A glutamine near the end of the target's last helix stood out at this site, because the starting antibody held it through the backbone of a light-chain loop. The target was a four-helix bundle copper-binding protein from Pseudomonadota, and the binder was an antibody Fv. All structures and outcomes here came from a predictive model rather than from measurement, so real binding may differ.

Target: MVLTGYVTIRLCLRLKQTNLRNECETQSAKTIESIDRRKLLIGAGAIVSVASAGAAWGASVHQHQPSYNKQGIIDASIDCIKKGQACVDHCLELFKTGDTSVAECADAVHEMLAICTALSQFASYQSRHLKSLAKVCIDVCQDCENECRKHAEKHAACKACANACANCIEECQKIVG

Starting Fv: VH: QVQLVQSGAELKKPGSSVKVSCKASGYEFEDYRMNWVKQAPGQGLEWIGRINPGRGSTHYNQDFKDKATLTVDKSTNTAYMELSSLRSEDTAVYYCARTYYINLEDWGQGTLVTVSS VL: DIQMTQSPSTLSASVGDRVTITCKASENILRRLSWYQQKPGKAPKLLIYGASKLQTGVPSRFSGSGSGTDFTLTISSLQPDDFATYYCGQSLSIDTTFGQGTKVEVK

Computed backbone of the complex, before any changes:
Amino acid sequence: MVLTGYVTIRLCLRLKQTNLRNECETQSAKTIESIDRRKLLIGAGAIVSVASAGAAWGASVHQHQPSYNKQGIIDASIDCIKKGQACVDHCLELFKTGDTSVAECADAVHEMLAICTALSQFASYQSRHLKSLAKVCIDVCQDCENECRKHAEKHAACKACANACANCIEECQKIVG
Amino acid sequence: QVQLVQSGAELKKPGSSVKVSCKASGYEFEDYRMNWVKQAPGQGLEWIGRINPGRGSTHYNQDFKDKATLTVDKSTNTAYMELSSLRSEDTAVYYCARTYYINLEDWGQGTLVTVSS
Amino acid sequence: DIQMTQSPSTLSASVGDRVTITCKASENILRRLSWYQQKPGKAPKLLIYGASKLQTGVPSRFSGSGSGTDFTLTISSLQPDDFATYYCGQSLSIDTTFGQGTKVEVK
């Protein structure tokens, strides 16, 4: 059953341009924008009837862009992860030389990495809990920004991480208010 | 020491525009948001908007989005607020204020804009 | 917008009095509440952030409390320098909003 479901989903996606069954387009416009791999296993049903959903998928591709607010928070949280990993790497290099002055910054960045990973995923999944998570993320990113700014004049990686945290705070503020 | 020094008072006629400056010193100008706040005579504080000097991006109070335009000059560490189509209700003291810890920690001295015919 | 409502609007007090000012948010703002002091002809000055944390250089007679929607600024023993207008402001949302102010004046 699972293998059959997987093959069925793949056939539906491939047949969207066959104009097979417009029967999918009434559900498919909404389904395409909110596609969940689990829903495809169940909601796609027999590909024969969902093949016309493939046509609706093709028609909806130009119009199913994510909400601008959600894309902003995804982009900001991913930038925090990128800049945070670089910042931790830089902190580790300083530790190797016996310089532990950035220890509190490294701790705050690790916490930020965890929350921003969850934030990007909750935003991508359109979680009903995104607003609550964003409230916590503001606090975590504020702590991270504050610690990184202590070292920003000496260390470009800390400055970049601090600025990414500030941007993430603003994207969260747009969602919570 | 963080300092925000604003331009002097302005006396303007209805329908004209005014550009208020806020010169920043004592910190990395591009790293912190700059806010603008209105205080009409005898009234409270009203947030106008915020600009990110590093990116140039802005966020406005909806009530001011057709009234105020926020810009920066990174080469002089100066923030600007332009008010268009001035009316008598735009008579106020206008403050710039720097965001730190998401709070308005550092404030300029204020600029009185008077609109009278 | 998150609306901030202060009370009272005006408060008459004497030096040495305990002064209490309240601020109510229209929705839960966690602890993202600041208090500002403004004297006539001067810019506002940040007193308290995070609902209860004193800004550097602020006398310990000032204290803040509360979370969620209900917040309080207390001056334990009013001094001559404390006659001013006080504003709360929220920093949870992208749009900063202030209370309407509380004027503390000489009795």

Residues are numbered sequentially along each chain, and those labelled heavy or light belong to the antibody. The glutamine was target Gln173, hydrogen-bonded by light Ser91 and Ile94. Salt bridges joined heavy Asp31 to target Arg149, heavy Arg33 to target Glu170, and light Arg32 to target Asp139. Each step edited the incumbent, meaning the best design so far, and was judged against it.

Step 1, heavy Arg33→Val + light Ile94→Leu, reduced predicted binding. The variant could not be placed reliably on the target. In CDR-H1, Arg33 had bonded to target Asn167 and Glu170, which valine cannot do, while Ile94 in CDR-L3 had rested against target Glu170, Gln173 and Lys174. The lost charge was a plausible cause, though leucine's different branching may also have mattered.

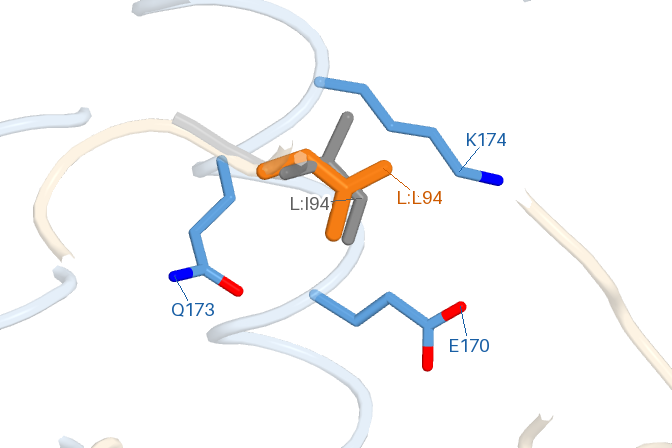
Light Ile94→Leu beside target Glu170, Gln173 and Lys174, with the old side chain gray, the new one orange and target residues blue. The close-ups each come from a single predicted structure, whose polar contacts are dashed; the discussion ignores those that don't recur across predictions.

Step 2 was heavy Tyr32→Ile + heavy Ile102→Leu, and predicted binding was essentially unchanged. Isoleucine leaned on target Arg149 as the tyrosine had, suggesting that a ring was optional there. Leu102, in CDR-H3, kept the contact with target Gln142 and also reached Ile169. The starting design remained the incumbent.

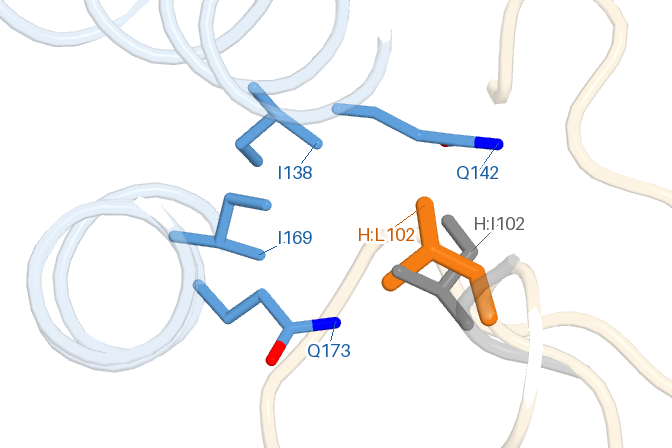
Heavy Ile102→Leu among target Ile138, Gln142, Ile169 and Gln173.

With heavy Arg33→Leu + heavy His59→Lys in step 3, predicted affinity decreased sharply. No trustworthy complex emerged. Leucine again removed the charged partner of target Glu170. In CDR-H2, His59 had touched target Lys174, so a lysine there may have added repulsion between like charges.

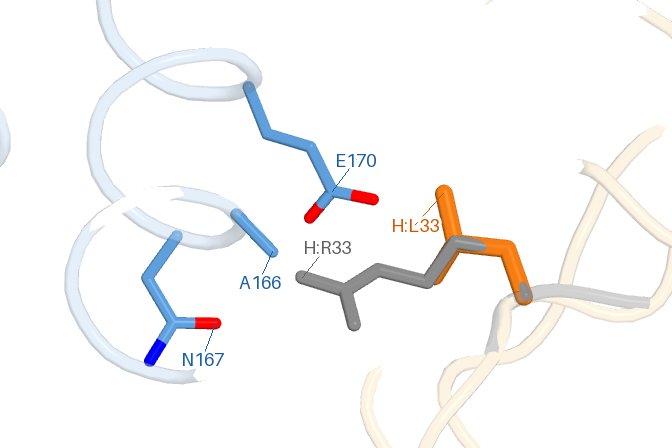
Heavy Arg33→Leu laid onto the earlier pose, near target Ala166, Asn167 and Glu170.

In step 4, heavy Asp31→Glu + light Ile94→Ser greatly reduced predicted binding. The model could not settle on a placement, leaving the cause uncertain. Glutamate kept the charge but added length where Asp31 had bonded to target Arg149 and Asn163. Serine gave up most of the nonpolar surface that Ile94 had laid along the target helix.

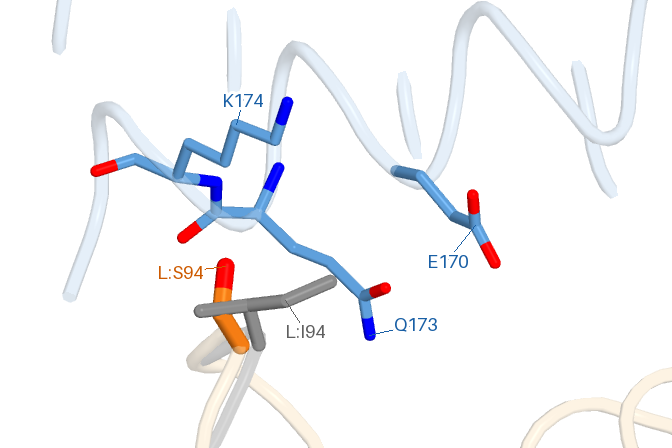
Light Ile94→Ser laid onto the earlier pose, near target Glu170, Gln173 and Lys174.

Step 5 made light Leu30→Arg + light Arg32→Tyr, and predicted affinity increased. Within CDR-L1, Arg30 kept leucine's contact with target Lys135 and formed a salt bridge to Asp139. Tyr32 lay against target Ile138 and Asp139, hydrogen-bonding to both the side chain and backbone of the aspartate. Light Arg31 paired with that aspartate too. Surrounding it so fully probably outweighed the contacts lost at heavy His59 and light Leu92. This became the incumbent.

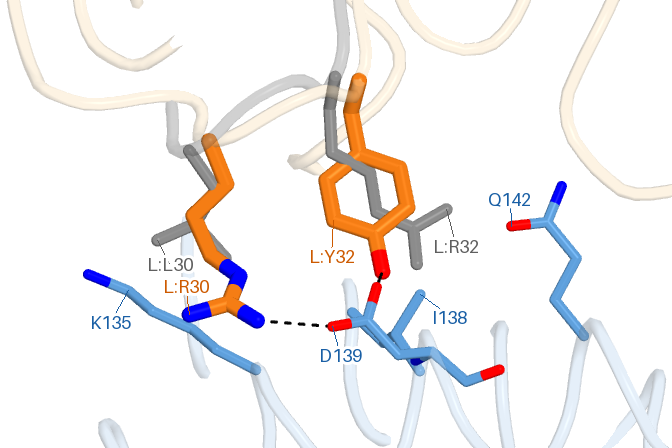
Light Arg32→Tyr + light Leu30→Arg beside target Lys135, Ile138, Asp139 and Gln142.

Predicted binding was much reduced by light Arg30→Lys + light Ser91→Pro in step 6. There was no dependable structure to inspect. Lysine could in principle still pair with target Asp139, whereas proline restricts the backbone, and Ser91 had used its backbone to bond to target Gln173. A distorted CDR-L3 seemed likely, but the edits were not separated.

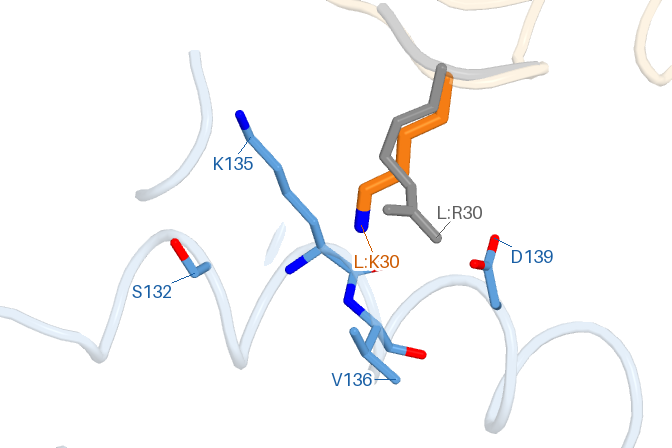
Light Arg30→Lys laid onto the earlier pose, near target Ser132, Lys135, Val136 and Asp139.

Step 7, light Arg30→Tyr + light Tyr32→Asp, brought a large decrease in predicted affinity. The placement was again unreliable. The edits removed a positive partner of target Asp139 and replaced the ring beside it with a negative charge, so attraction may have turned into repulsion.

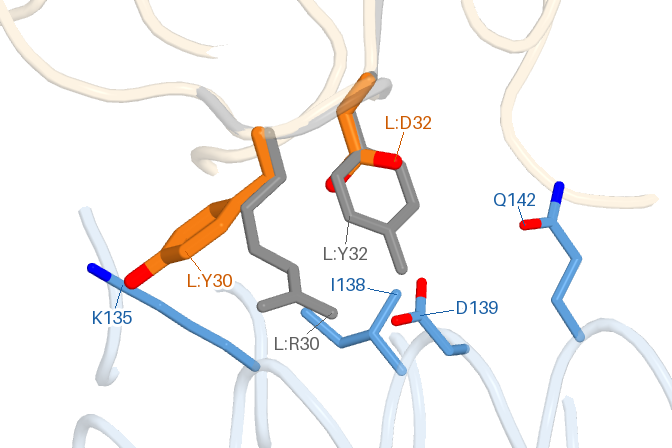
Light Tyr32→Asp + light Arg30→Tyr laid onto the earlier pose, near target Lys135, Ile138, Asp139 and Gln142.

Heavy Tyr101→Arg + heavy Ile102→Leu, in step 8, improved predicted binding. Arg101 lost tyrosine's hydrogen bond to target Asn146 but stayed against that residue, and its backbone bonded to Gln142. Leu102 again reached target Ile169, a suitable nonpolar partner. Elsewhere, light Arg31 switched from target Asp139 to Asp143. Leucine had brought no net gain in step 2, but its companion edit differed there, so the credit stayed shared. Both edits were carried forward.

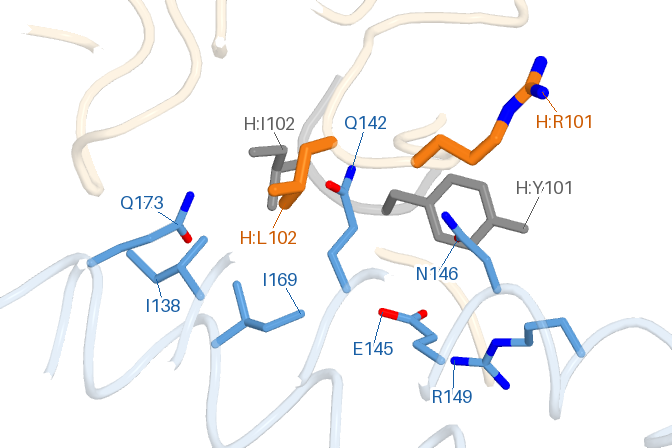
Heavy Ile102→Leu + heavy Tyr101→Arg near target Gln142, Glu145, Asn146, Arg149 and Ile169.

For step 9, heavy Arg101→Tyr + light Ile94→Thr, predicted affinity decreased. Tyrosine regained its hydrogen bond to target Asn146, and Thr94 bonded to the backbone of target Gln173 and Lys174 while covering less of the helix. Heavy Arg33 lost its bonds to target Asn167 and Glu170, both of which heavy Asn52 picked up. The new hydrogen bonds apparently did not repay the lost salt bridge and packing.

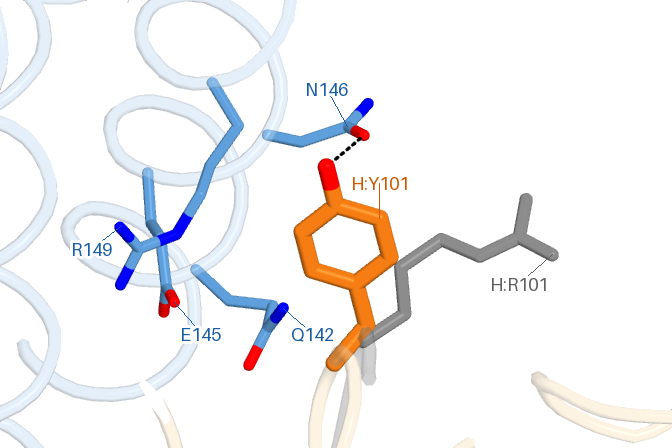
Heavy Arg101→Tyr beside target Gln142, Glu145, Asn146 and Arg149.

Step 10 tried heavy Glu28→Asp + heavy Asp31→Ser, leaving predicted binding about level. Asp28 preserved the salt bridge to target Lys159. Ser31 gave up its own pairing with that lysine but kept the backbone bond to target Arg149 and the hydrogen bond to Asn163. Those bonds seemed to matter more than the charge at heavy position 31. The incumbent stayed.

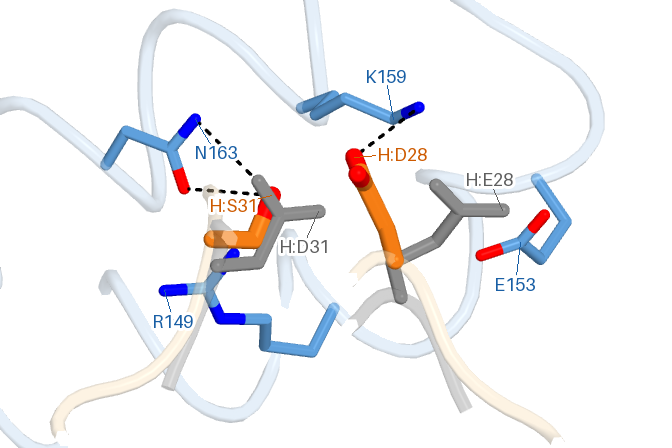
Heavy Asp31→Ser + heavy Glu28→Asp near target Arg149, Glu153, Lys159 and Asn163.

In step 11, light Ala51→Gly + light Leu92→Phe increased predicted affinity. Leu92 had touched only target Val176, whereas the phenylalanine spanned Lys135, Ile138 and Val176 and added a backbone bond to Gln173. The broad ring plausibly suited this nonpolar patch. Light position 51, in CDR-L2, made no lasting contact before or after, though an indirect effect remained possible. Heavy Arg101 lost its backbone bond to target Gln142. The pair entered the incumbent.

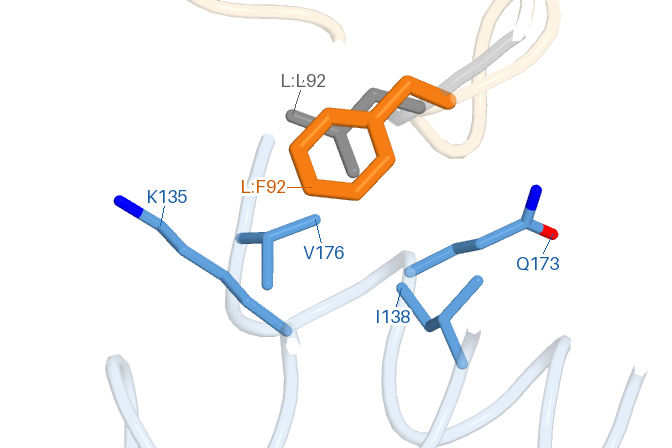
Light Leu92→Phe among target Lys135, Ile138, Gln173 and Val176.

Predicted binding was reduced in step 12 by heavy Asp31→Tyr + heavy Leu102→Asn. Tyr31 merely rested on target Asn163, without aspartate's bonds to that residue and Arg149. Asn102 hydrogen-bonded to target Gln142 but no longer reached Ile169. Either the bulk at the first position or the polarity at the second could have been responsible.

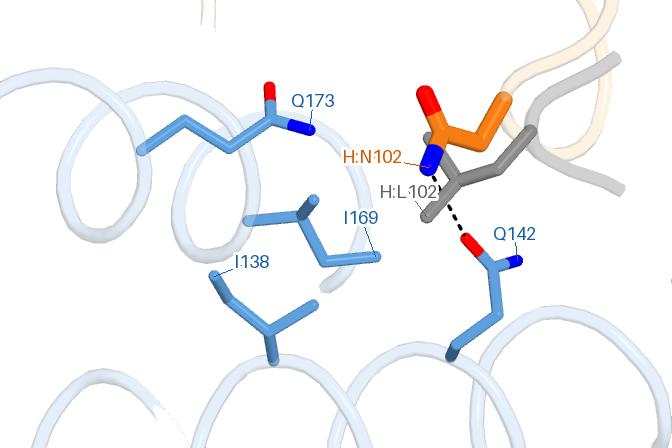
Heavy Leu102→Asn among target Ile138, Gln142, Ile169 and Gln173.

Step 13, light Arg31→Lys + light Ser93→Val, made no appreciable difference to predicted affinity. Lysine only grazed target Asp143, where arginine had formed a salt bridge. Valine settled against target Val176 and Gly177, which serine had hardly reached. The changes may have cancelled, or both may have been minor, and neither was kept.

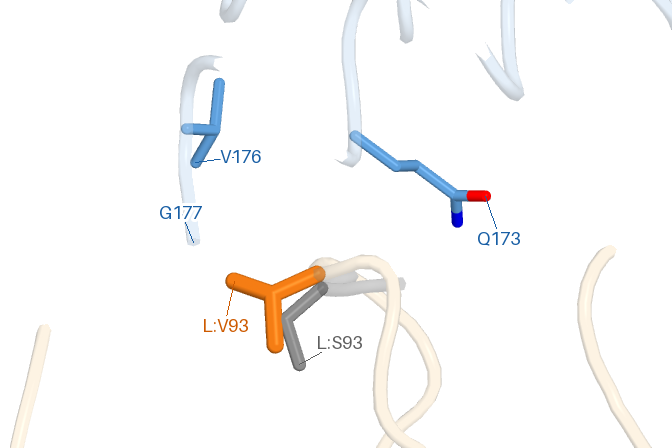
Light Ser93→Val beside target Gln173, Val176 and Gly177.

With heavy Asp31→Glu + light Tyr32→Gln in step 14, predicted affinity decreased. Glu31 formed salt bridges to target Arg149 and Lys159 but lost aspartate's hydrogen bonds to Arg149 and Asn163. Gln32 bonded to target Asp139 and Gln142, yet lacked the ring that had covered them and Ile138. Extra polar pairings on an exposed surface compete with water, which may explain why they did not compensate.

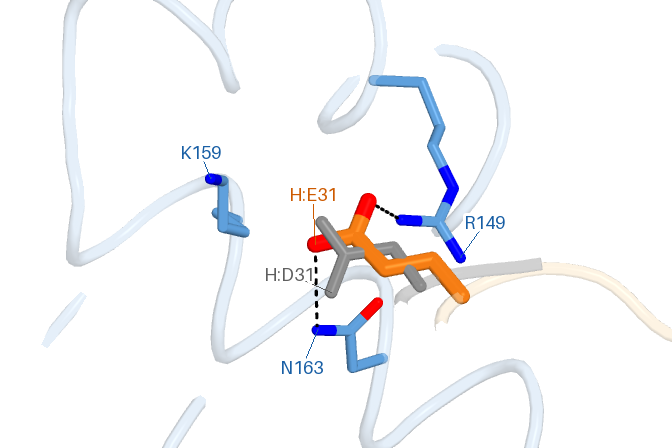
Heavy Asp31→Glu near target Arg149, Lys159 and Asn163.

Step 15 combined heavy Tyr32→Glu + light Phe92→Ile and reduced predicted binding. Instead of lying against target Arg149, the glutamate sat close to the similarly charged Glu145. Ile92 still touched target Lys135 and Val176, but lost Ile138 and the backbone bond to Gln173. Repulsion and poorer coverage could both have contributed.

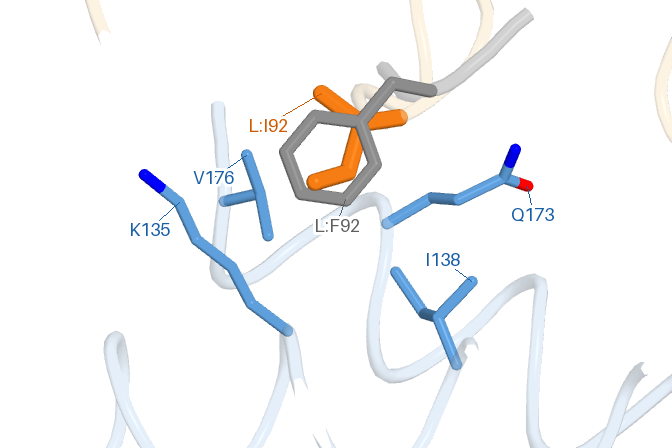
Light Phe92→Ile among target Lys135, Ile138, Gln173 and Val176.

After heavy Tyr32→Phe + light Ser91→Ala in step 16, predicted binding was effectively unchanged. Phenylalanine still lay against target Arg149, and alanine kept the backbone bond to target Gln173. Neither hydroxyl appeared necessary, and the incumbent was retained.

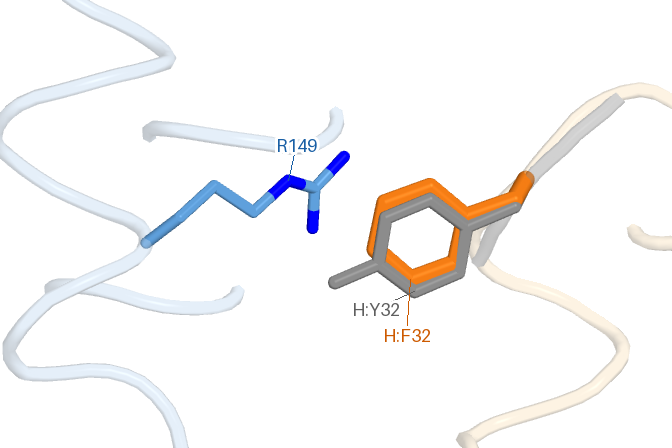
Heavy Tyr32→Phe beside target Arg149, with the old binder laid onto the new pose.

In step 17, heavy Asp31→Glu + heavy Leu102→Gly decreased predicted affinity. Glu31 touched target Asn163 but again lacked aspartate's hydrogen bonds. Glycine, having no side chain, scarcely met target Gln142 and left Ile169 uncovered. Heavy Arg55 also came away from target Asn167. A looser fit at these spots was the likely explanation.

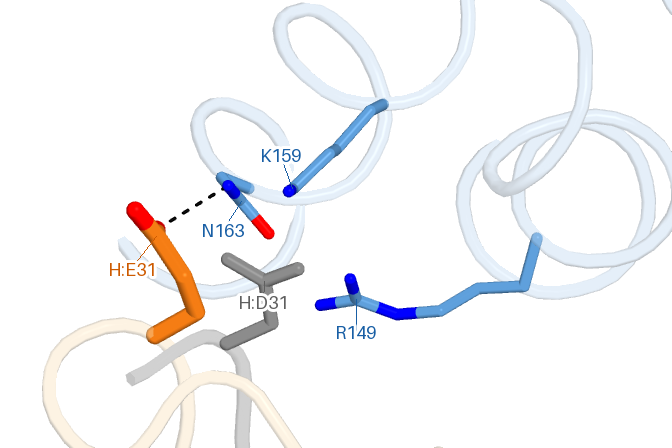
Heavy Asp31→Glu beside target Arg149, Lys159 and Asn163.

The best design overall came from step 11 and carried heavy Tyr101→Arg + heavy Ile102→Leu + light Leu30→Arg + light Arg32→Tyr + light Ala51→Gly + light Leu92→Phe. Its predicted binding was greatly improved over the start, and its interface was modelled with confidence.

Final Fv: VH: QVQLVQSGAELKKPGSSVKVSCKASGYEFEDYRMNWVKQAPGQGLEWIGRINPGRGSTHYNQDFKDKATLTVDKSTNTAYMELSSLRSEDTAVYYCARTYRLNLEDWGQGTLVTVSS VL: DIQMTQSPSTLSASVGDRVTITCKASENIRRYLSWYQQKPGKAPKLLIYGGSKLQTGVPSRFSGSGSGTDFTLTISSLQPDDFATYYCGQSFSIDTTFGQGTKVEVK

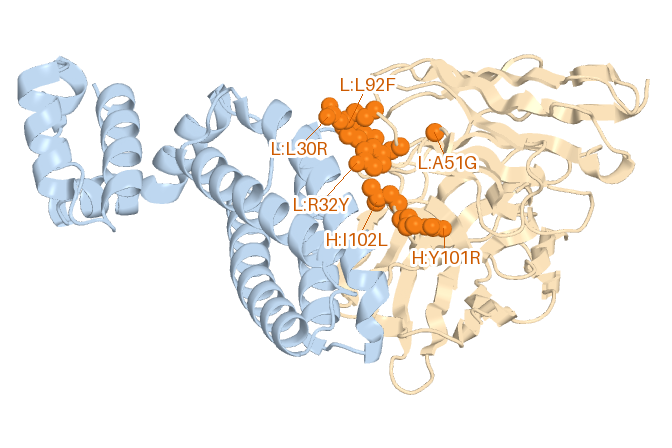
The final complex, with the target pale blue, the binder pale orange and side chains that differ from the start as orange spheres.

Since the edits came in pairs, the preferences at individual positions remained inferences. On the light chain, the predictions favored arginine at 30 and tyrosine at 32 around target Asp139, and phenylalanine at 92 across target Lys135, Ile138 and Val176. They also favored serine or alanine at 91, whose backbone held target Gln173, and isoleucine at 94 against Gln173 and Lys174.

On the heavy chain, they favored arginine at 33 for target Asn167 and Glu170, and a nonpolar side chain at 102, such as leucine, to reach target Ile169. Position 31 suited a short hydrogen-bonding residue, aspartate or serine, while 32 accepted tyrosine, phenylalanine or isoleucine against target Arg149. Arginine at 101 was part of a favored pair, although the final contacts did not explain its role.

The changes to avoid, by these predictions, were an acid at position 32 of either chain, proline at light 91, a long or bulky residue at heavy 31, loss of the charge at heavy 33, and small or polar replacements at heavy 102 and light 94.